A tryptophan near the N-terminus marks one end of this site on a VRR-NUC domain-containing protein from Pseudomonadota. From there the surface runs along a short helix, through a proline-rich loop and onto a patch of aromatic side chains.

Target: MQWADLESALDASPLFPVERPDGRKHLSELARVIEFRDLVRTCTRGVHVHAIPNAAKRGFKAQAQAKKEGMVAGVFDLCVTWQPRGNSRGVAWPEFKGYDASGKAGSLSQAQIDWGNAHFRMGHAVACFFSPERALEWLASHGAPVVGRIAA

Starting 66-residue minibinder: DFFDFFDDDGDGDDLSGLSRSETLSVLRRRFRELARMVDDPSLSKEEILATGRRLNRQIVRFLLSQ

Predicted structure:
């Protein structure tokens, strides 16, 4: 293997945490996002979640307009914020994957890997999950104000 | 452990508790081993990439902690 080929492959690999598929083949990405938002609503205080538009699709005009409006390829779907404290920056971007109808686990696109790596190198909290519970634990590890028992 | 669920298990337990200079020594040694692996015709590209990815994450995390 040539060193330059290794360097190229490493530059294309996630630097941030990526959870292994969890085997729950009946759960789509959307179902997991919904469950995660429920966990944040019920198990945190002062934590906010919003979706970031990143699906410019359906022809060149829609993509061109989205680009003019500042949509970025590969941006993670969710932004999570809370009041910064200690070493916490009070912001995180979890990306969720799920299984499709054929039971195939979703994976990160290269655009998502590039976006995530750029933000990870800035020291921002970025990670990819299948499990909403693991994402909530990850938020707690970054200082988000989680109330009650996370793993219960 | 929270990290037990991730694809890469090299994220720091074996580097946890080391001083800065001890960590640098370990990372330098692992880098030299990776360099030998790149030139080893008996190793698959997949083996080299997996090792390289793990080491790259360790280095980036170390640099960010400084």
């Amino acid at each position: 293997m040539q060193w330059a080929d290794l360097e190229s492959a490493l530059d294309a690999s996630p630097l941030f945490p990526v959870e292994r598929p969890d085997g729950r083949k009946h759960l789509s990405e959307l179902a997991r996002v919904i469950e995660f938002r429920d966990l944040v609503r019920t198990c945190t205080r002062g934590v906010h979640v919003h979706a970031i538009p990143n699906a410019a699709k359906r022809g060149f005009k829609a993509q061109a307009q989205a680009k003019k409006e500042g949509m970025v390829a590969g941006v993670f779907d969710l932004c999570v914020t809370w009041q910064p404290r200690g070493n916490s920056r009070g912001v995180a971007w979890p990306e969720f994957k799920g299984y499709d109808a054929s039971g195939k686990a979703g994976s990160l696109s290269q655009a998502q890997i590039d976006w995530g790596n750029a933000h990870f190198r800035m020291g921002h909290a970025v990670a990819c999950f299948f499990s909403p519970e693991r994402a909530l634990e990850w938020l707690a590890s970054h200082g988000a104000p989680v109330v009650g028992r996370i793993a219960a | 452990d929270f990290f037990d669920f991730f694809d890469d298990d090299g994220d720091g337990d074996d580097l946890s508790g080391l001083s800065r200079s001890e960590t640098l020594s370990v990372l330098r040694r692992r880098f030299r081993e990776l360099a030998r692996m790149v030139d080893d015709p008996s190793l698959s590209k997949e083996e080299i990439l997996a090792t390289g990815r793990r080491l790259n994450r360790q280095i980036v995390r170390f640099l960010l902690s400084q």

All structures and binding effects here came from prediction, with none measured at the bench. The binder began with its two helices against target W3, L6, L15 and F120, and its phenylalanine-rich N-terminal loop alongside target P17 to R20. Residues below are the binder's unless marked as the target's, and the parent is the best design at that point.

## Mutant 1: R61L

R61, in helix 2, only grazed target F120. The mutant's predicted affinity was much higher than the starting design's, and it became the parent. L61 settled against target F120, while R57 gained a hydrogen bond to the backbone of target F16. Leucine probably offered the aromatic ring a better nonpolar partner than a flexible, charged arginine.

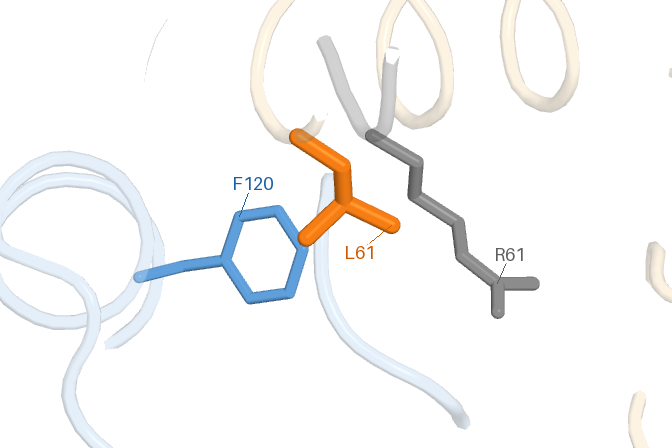
R61L beside target F120, with the old side chain gray, the new one orange and target residues blue. The close-ups each come from a single predicted structure, whose polar contacts are dashed; only those that persist from model to model count as bonds in the text.

## Mutant 2: R53V

R53, also in helix 2, lay against target L10 and S13. Taken on its own, R53V was predicted to disfavor binding strongly. Valine kept target L10 but lost S13, and R57's new hydrogen bond disappeared. A short side chain apparently could not span this gap.

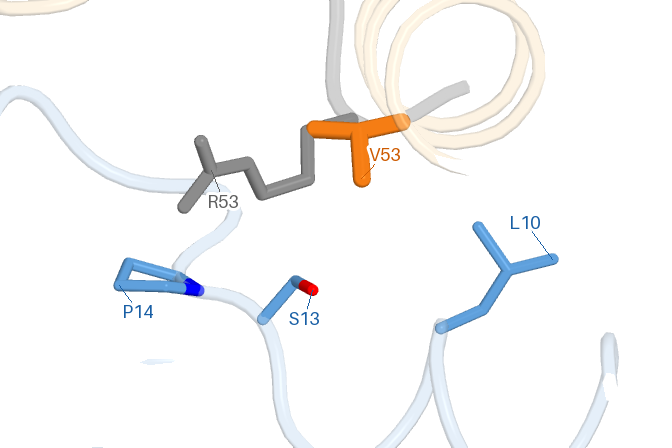
R53V with target L10, S13 and P14.

## Mutant 3: N56R/L63E

N56 brushed target L10 and L15, while L63 had no lasting contact. The pair was expected to leave the binder better able to bind, and was carried forward. R56 rested on target L10 and formed a salt bridge with target D11, despite the positive target R121 nearby. E63 stayed off the interface, making R56 the likelier contributor, although neither edit was tested alone.

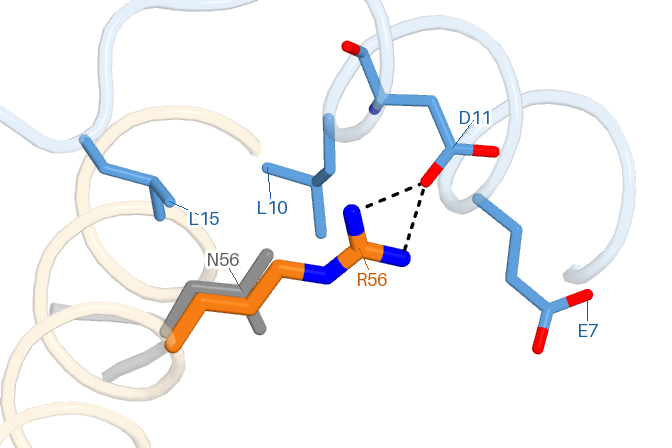
N56R with target E7, L10, D11 and L15.

## Mutant 4: F5L/F6Y/L34Q

F5 touched target R134, F6 covered target P17, V18, E19 and F129, and both hydrogen-bonded to target R20. L34, in helix 1, met target W3 and L6. The computed verdict was strongly destabilizing for binding. The pose shifted, L5 and Y6 lost steady contact, and Q34 only skimmed target L6. Two nonpolar patches had been disturbed at once, so no single edit could be blamed.

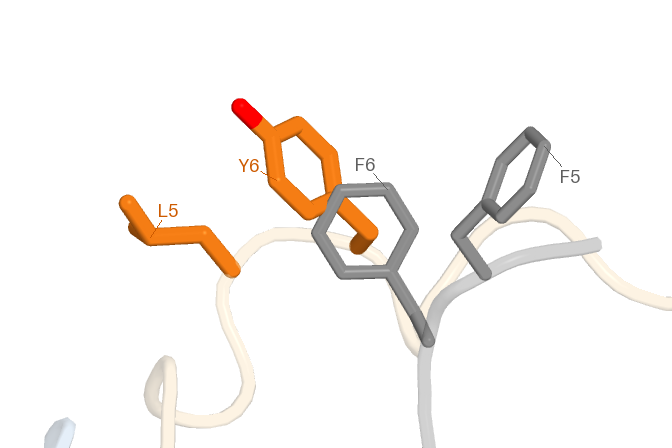
F6Y and F5L, with the old binder overlaid on the new pose and no target residue near enough to draw.

## Mutant 5: F5R/I48S/R57I

Alongside F5 at target R20 and R134, this changed I48, against target M1 and L6, and R57, which touched target F120 and bonded to the backbone of target L15 and F16. Predicted affinity fell far below the parent's. The binder could not be placed reliably, leaving no contacts to interpret. On chemistry alone, serine gives up nonpolar bulk and isoleucine cannot supply arginine's hydrogen bonds.

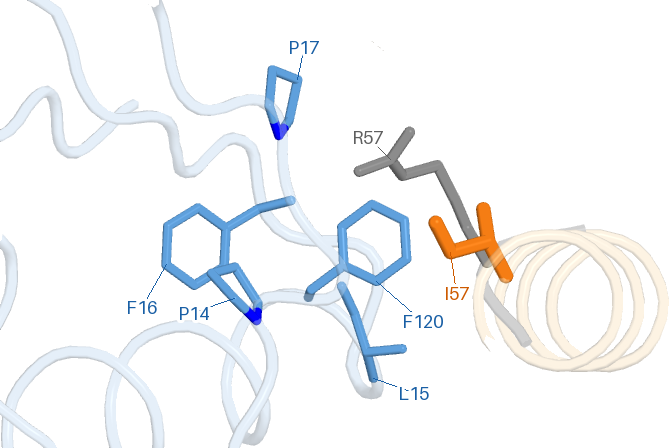
R57I with target P14 to P17 and F120.

## Mutant 6: K45H/R56E

K45 touched target M1, and R56 met target L10 and paired with target D11. Together, the edits appeared in the model to disfavor binding heavily. H45 kept target M1, while E56 switched to target L15 and a salt bridge with target R121. That bridge may have been a poor trade for the old contacts, though K45H could have contributed.

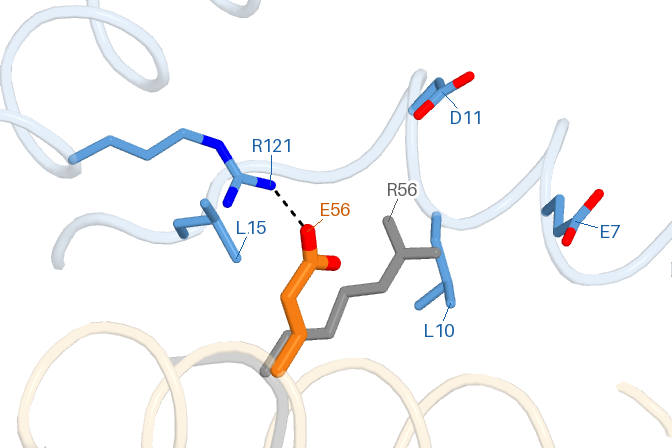
R56E with target E7, L10, D11, L15 and R121.

## Mutant 7: L24Q/I48T/R53A

L24 had no steady contact, I48 met target M1 and L6, and R53 reached target S13. This mutant was predicted to be less able to bind than the parent. Q24 stayed clear and T48 kept both partners, but A53 merely grazed target L10. Shortening position 53 was a plausible cause, with the other edits' effects unresolved.

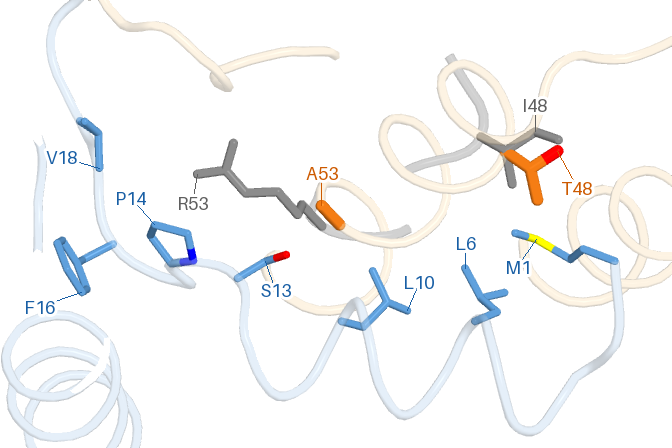
I48T and R53A with target M1, L6, L10, S13, P14, F16 and V18.

## Mutant 8: F6M/G52A/R53A

F6 lay across the target's loop and F129, G52 was just within reach of target L10, and R53 touched target S13. The change was modelled as severely destabilizing for binding. No dependable pose emerged, so contacts could not explain it. Losing the ring of F6 was one possibility among the three edits.

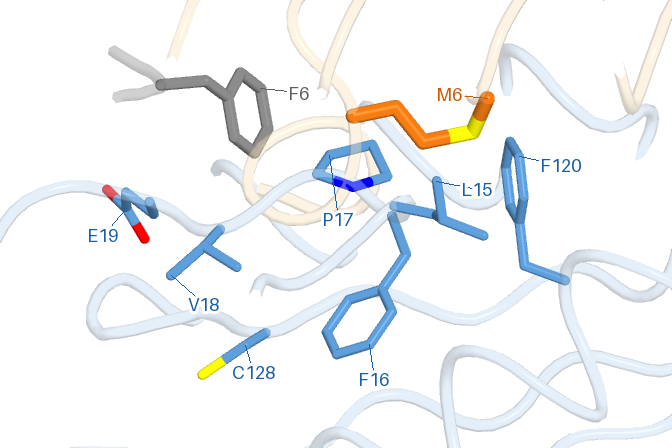
F6M overlaid on the earlier pose, with target L15 to E19, F120 and C128.

## Mutant 9: R53A

Here R53, beside target S13, was changed alone. The mutant's predicted affinity was lower than the parent's. A53 hardly reached target L10, and farther away F5 and F6 lost some of their hold on the target's loop. As with valine, the side chain seemed too short, and this edit might have sufficed to explain mutant 7.

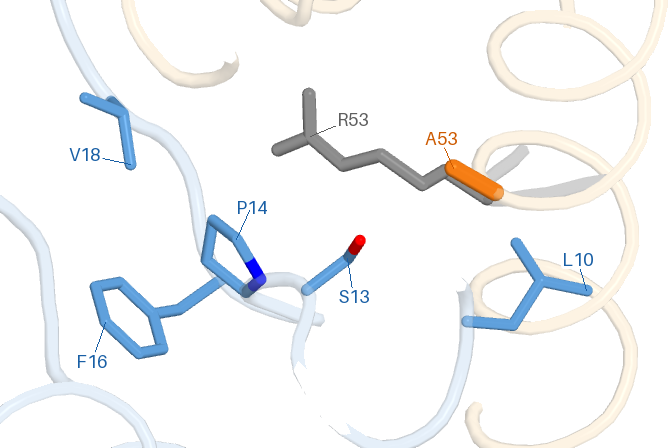
R53A with target L10, S13, P14, F16 and V18.

## Mutant 10: F2H/D14S/L43R

F2 rested on target E137 and W138, while D14 and L43 sat in loops without steady target contacts. Taken as a set, the edits were predicted to favor binding, and this became the parent. None of the new side chains held a target contact. Instead, F3 picked up target E137 and S141, and F5 gained target E19. The loop may have seated better, but the contacts did not reveal which edit helped.

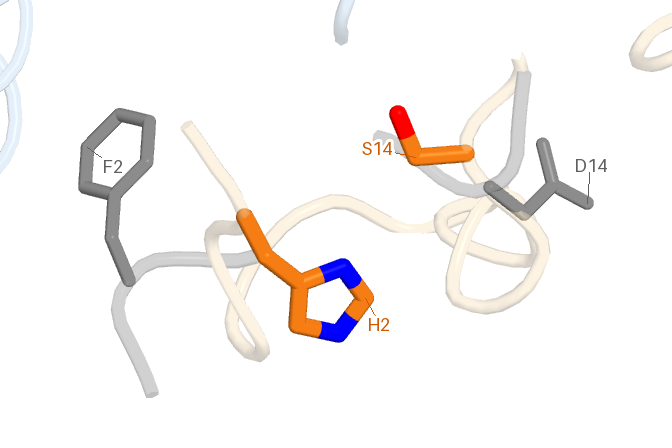
F2H and D14S, with the old binder overlaid on the new pose and no target residue close enough to show.

## Mutant 11: D7E/L34I/K45Y

D7 made a backbone-to-backbone hydrogen bond with target V18, L34 touched target W3 and L6, and K45 met target M1. The mutant was expected to be far less able to bind. Y45 kept its partner, but I34 lost target L6 and E7 came away from the target. H2 took up bonding to target R20, suggesting that the loop had slipped out of register.

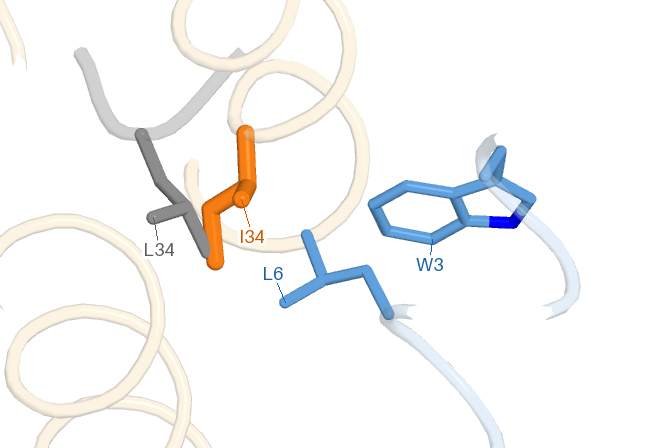
L34I with target W3 and L6.

## Mutant 12: D7E/G52V

D7 was paired with target V18, and G52 made only faint contact with target L10. The prediction was strongly destabilizing for binding. This time E7 kept the backbone bond. V52 pressed against target L6 and L10, while L34 lost the former, L49 lost the latter, and R53 lost a bond to the backbone of target P14. Valine may have wedged the helices away, though D7E was not ruled out.

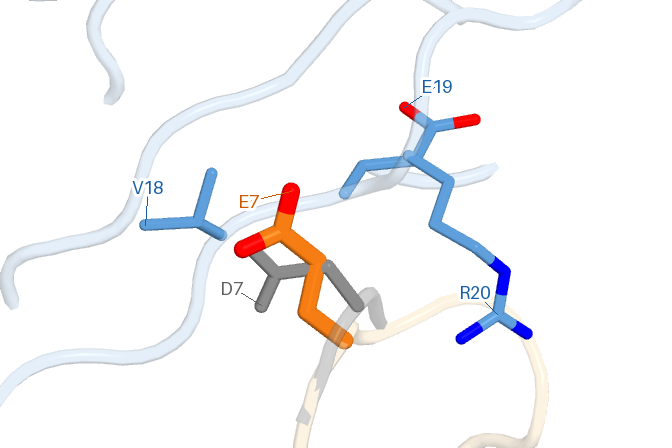
D7E with target V18, E19 and R20.

## Mutant 13: F6V/V38G/R53K

F6 covered the target's loop and F129, V38 touched target W3, and R53 met target L10, S13 and the P14 backbone. Computed affinity was much lower than the parent's. The pose moved, V6 lost steady contact, and G38 traded target W3 for a backbone bond to target M1. K53 kept target L10 and S13 without the hydrogen bond. Lost nonpolar bulk plausibly mattered, but the edits could not be separated.

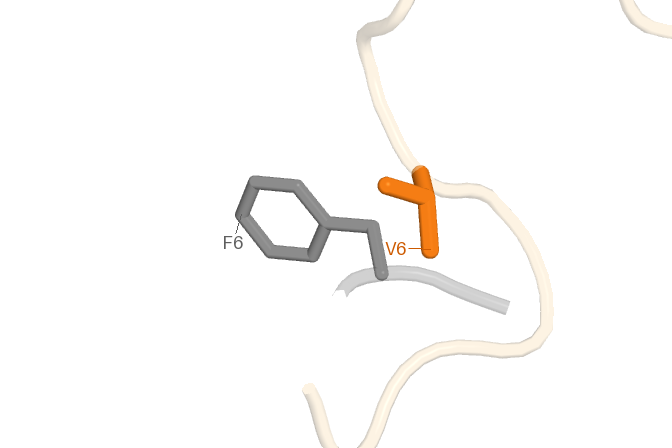
F6V, with the old binder overlaid on the new pose and no target residue within drawing range.

## Mutant 14: R57K

R57 bonded to the backbone of target L15 and F16 and leaned on target F120. By itself, R57K was predicted to disfavor binding. Lysine made only glancing contact with target L15 and F120, and D4, F5 and F6 lost their hydrogen bonds to target R20. Since the charge was unchanged, arginine's flat guanidinium group, with its several donors, was probably what counted.

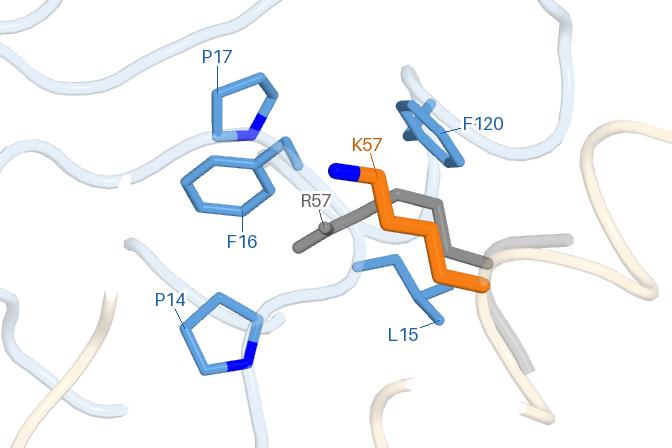
R57K with target P14 to P17 and F120.

## Mutant 15: F3W

F3 lay against target E137, W138 and S141. The model left this mutant less able to bind. The tryptophan moved onto target P17, V18, E19 and F129, the surface F6 had occupied in the parent, and D4 swapped target R20 for V18. The larger ring seemed to draw the loop into a less favorable register.

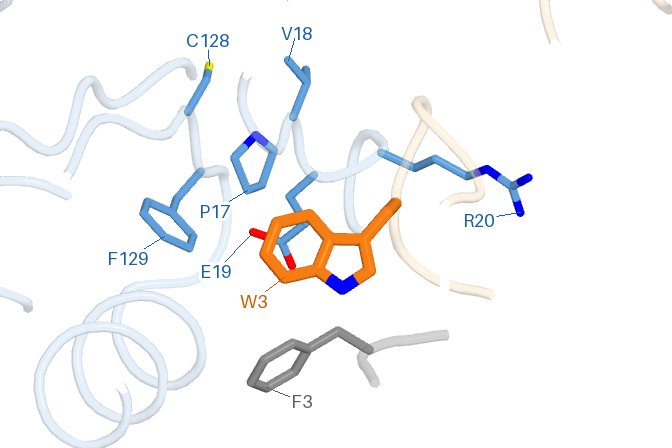
F3W, with the old binder overlaid on the new pose, beside target P17 to R20, C128 and F129.

## Mutant 16: F3W/F6W/R56H

F3 sat by target W138, F6 spanned the target's loop and F129, and R56 paired with target D11. The computed effect on binding was heavily destabilizing. The tryptophan at position 3 met target R134, and the one at 6 met target P17, F129 and W138, but backbone pairing with target V18 and R20 was lost. H56 hydrogen-bonded to target R121 and gave up the salt bridge. Oversized rings and that lost bridge could both have contributed.

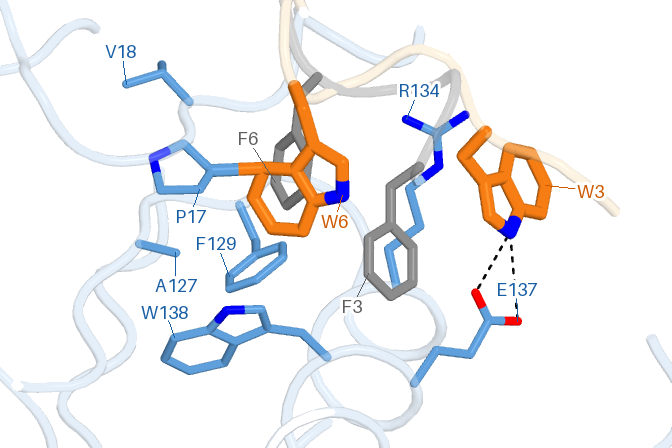
F6W and F3W with target P17, V18, A127, F129, R134, E137 and W138.

## Mutant 17: L49I/G52A/L64A

L49 touched target A9 and L10, G52 skirted target L10, and L64 rested on target G123. Affinity was predicted to be far lower than the parent's. I49 shifted toward target M1 and L6, A52 met target L6 and L10, and A64 nearly lost contact. As in mutant 12, L34 lost target L6, again hinting at crowding around position 52 without isolating it.

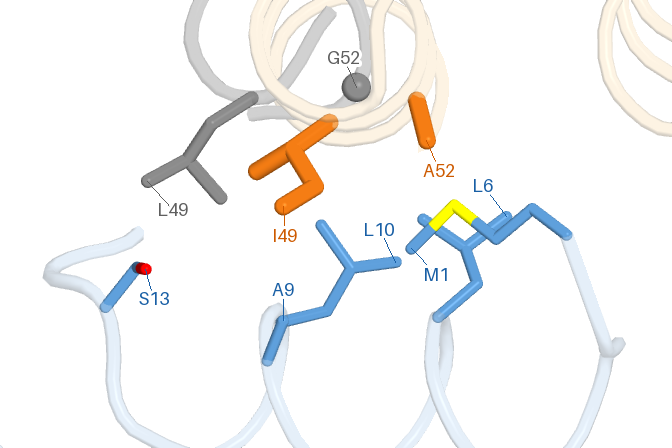
L49I and G52A with target M1, L6, A9, L10 and S13.

## Mutant 18: F5Q

F5 lay against target E19, F129 and R134, with a backbone bond to target R20. On its own, F5Q was expected to disfavor binding. Glutamine retained only target R134, and F3 lost target E137 and S141. The ring probably both covered this surface and held the neighboring backbone in place.

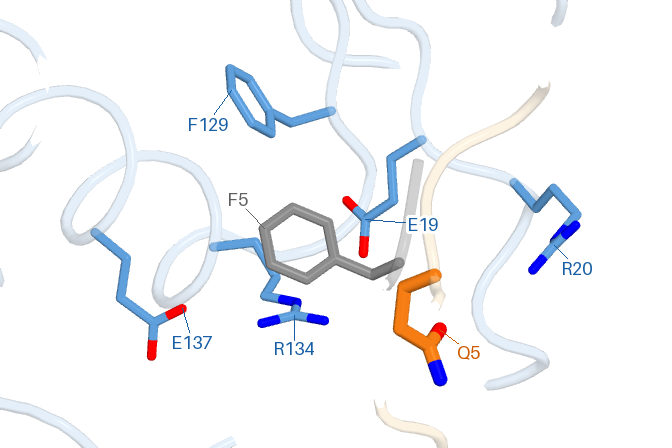
F5Q with target E19, R20, F129, R134 and E137.

## What the predictions favor

The best design was mutant 10, carrying F2H/D14S/L43R/N56R/R61L/L63E. It had a confidently modelled interface and was predicted to bind far better than the start.

Final sequence: DHFDFFDDDGDGDSLSGLSRSETLSVLRRRFRELARMVDDPSRSKEEILATGRRLRRQIVLFELSQ

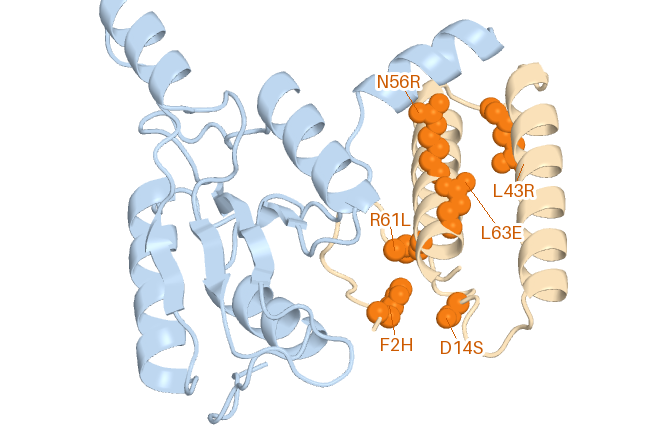
The final complex, with the target pale blue, the binder pale orange and side chains changed from the start as orange spheres.

In the binder's loop, the predictions favor phenylalanines at 3, 5 and 6, covering target W138, F129 and P17 while residues 4 to 7 hydrogen-bond to target V18 and R20. On the helices they favor leucine at 61 against target F120, and the final design keeps nonpolar F31, L34, V38, I48 and L49 around target W3, L6 and L10. Arginine suits 53 for its reach, 57 for bonding to the target backbone and, less certainly, 56 for pairing with target D11.

The predictions argue against short side chains at 53, lysine at 57, tryptophan at 3 and glutamine at 5. Replacing F6, D7 or L34, or enlarging G52, also fared badly, though only ever alongside other edits.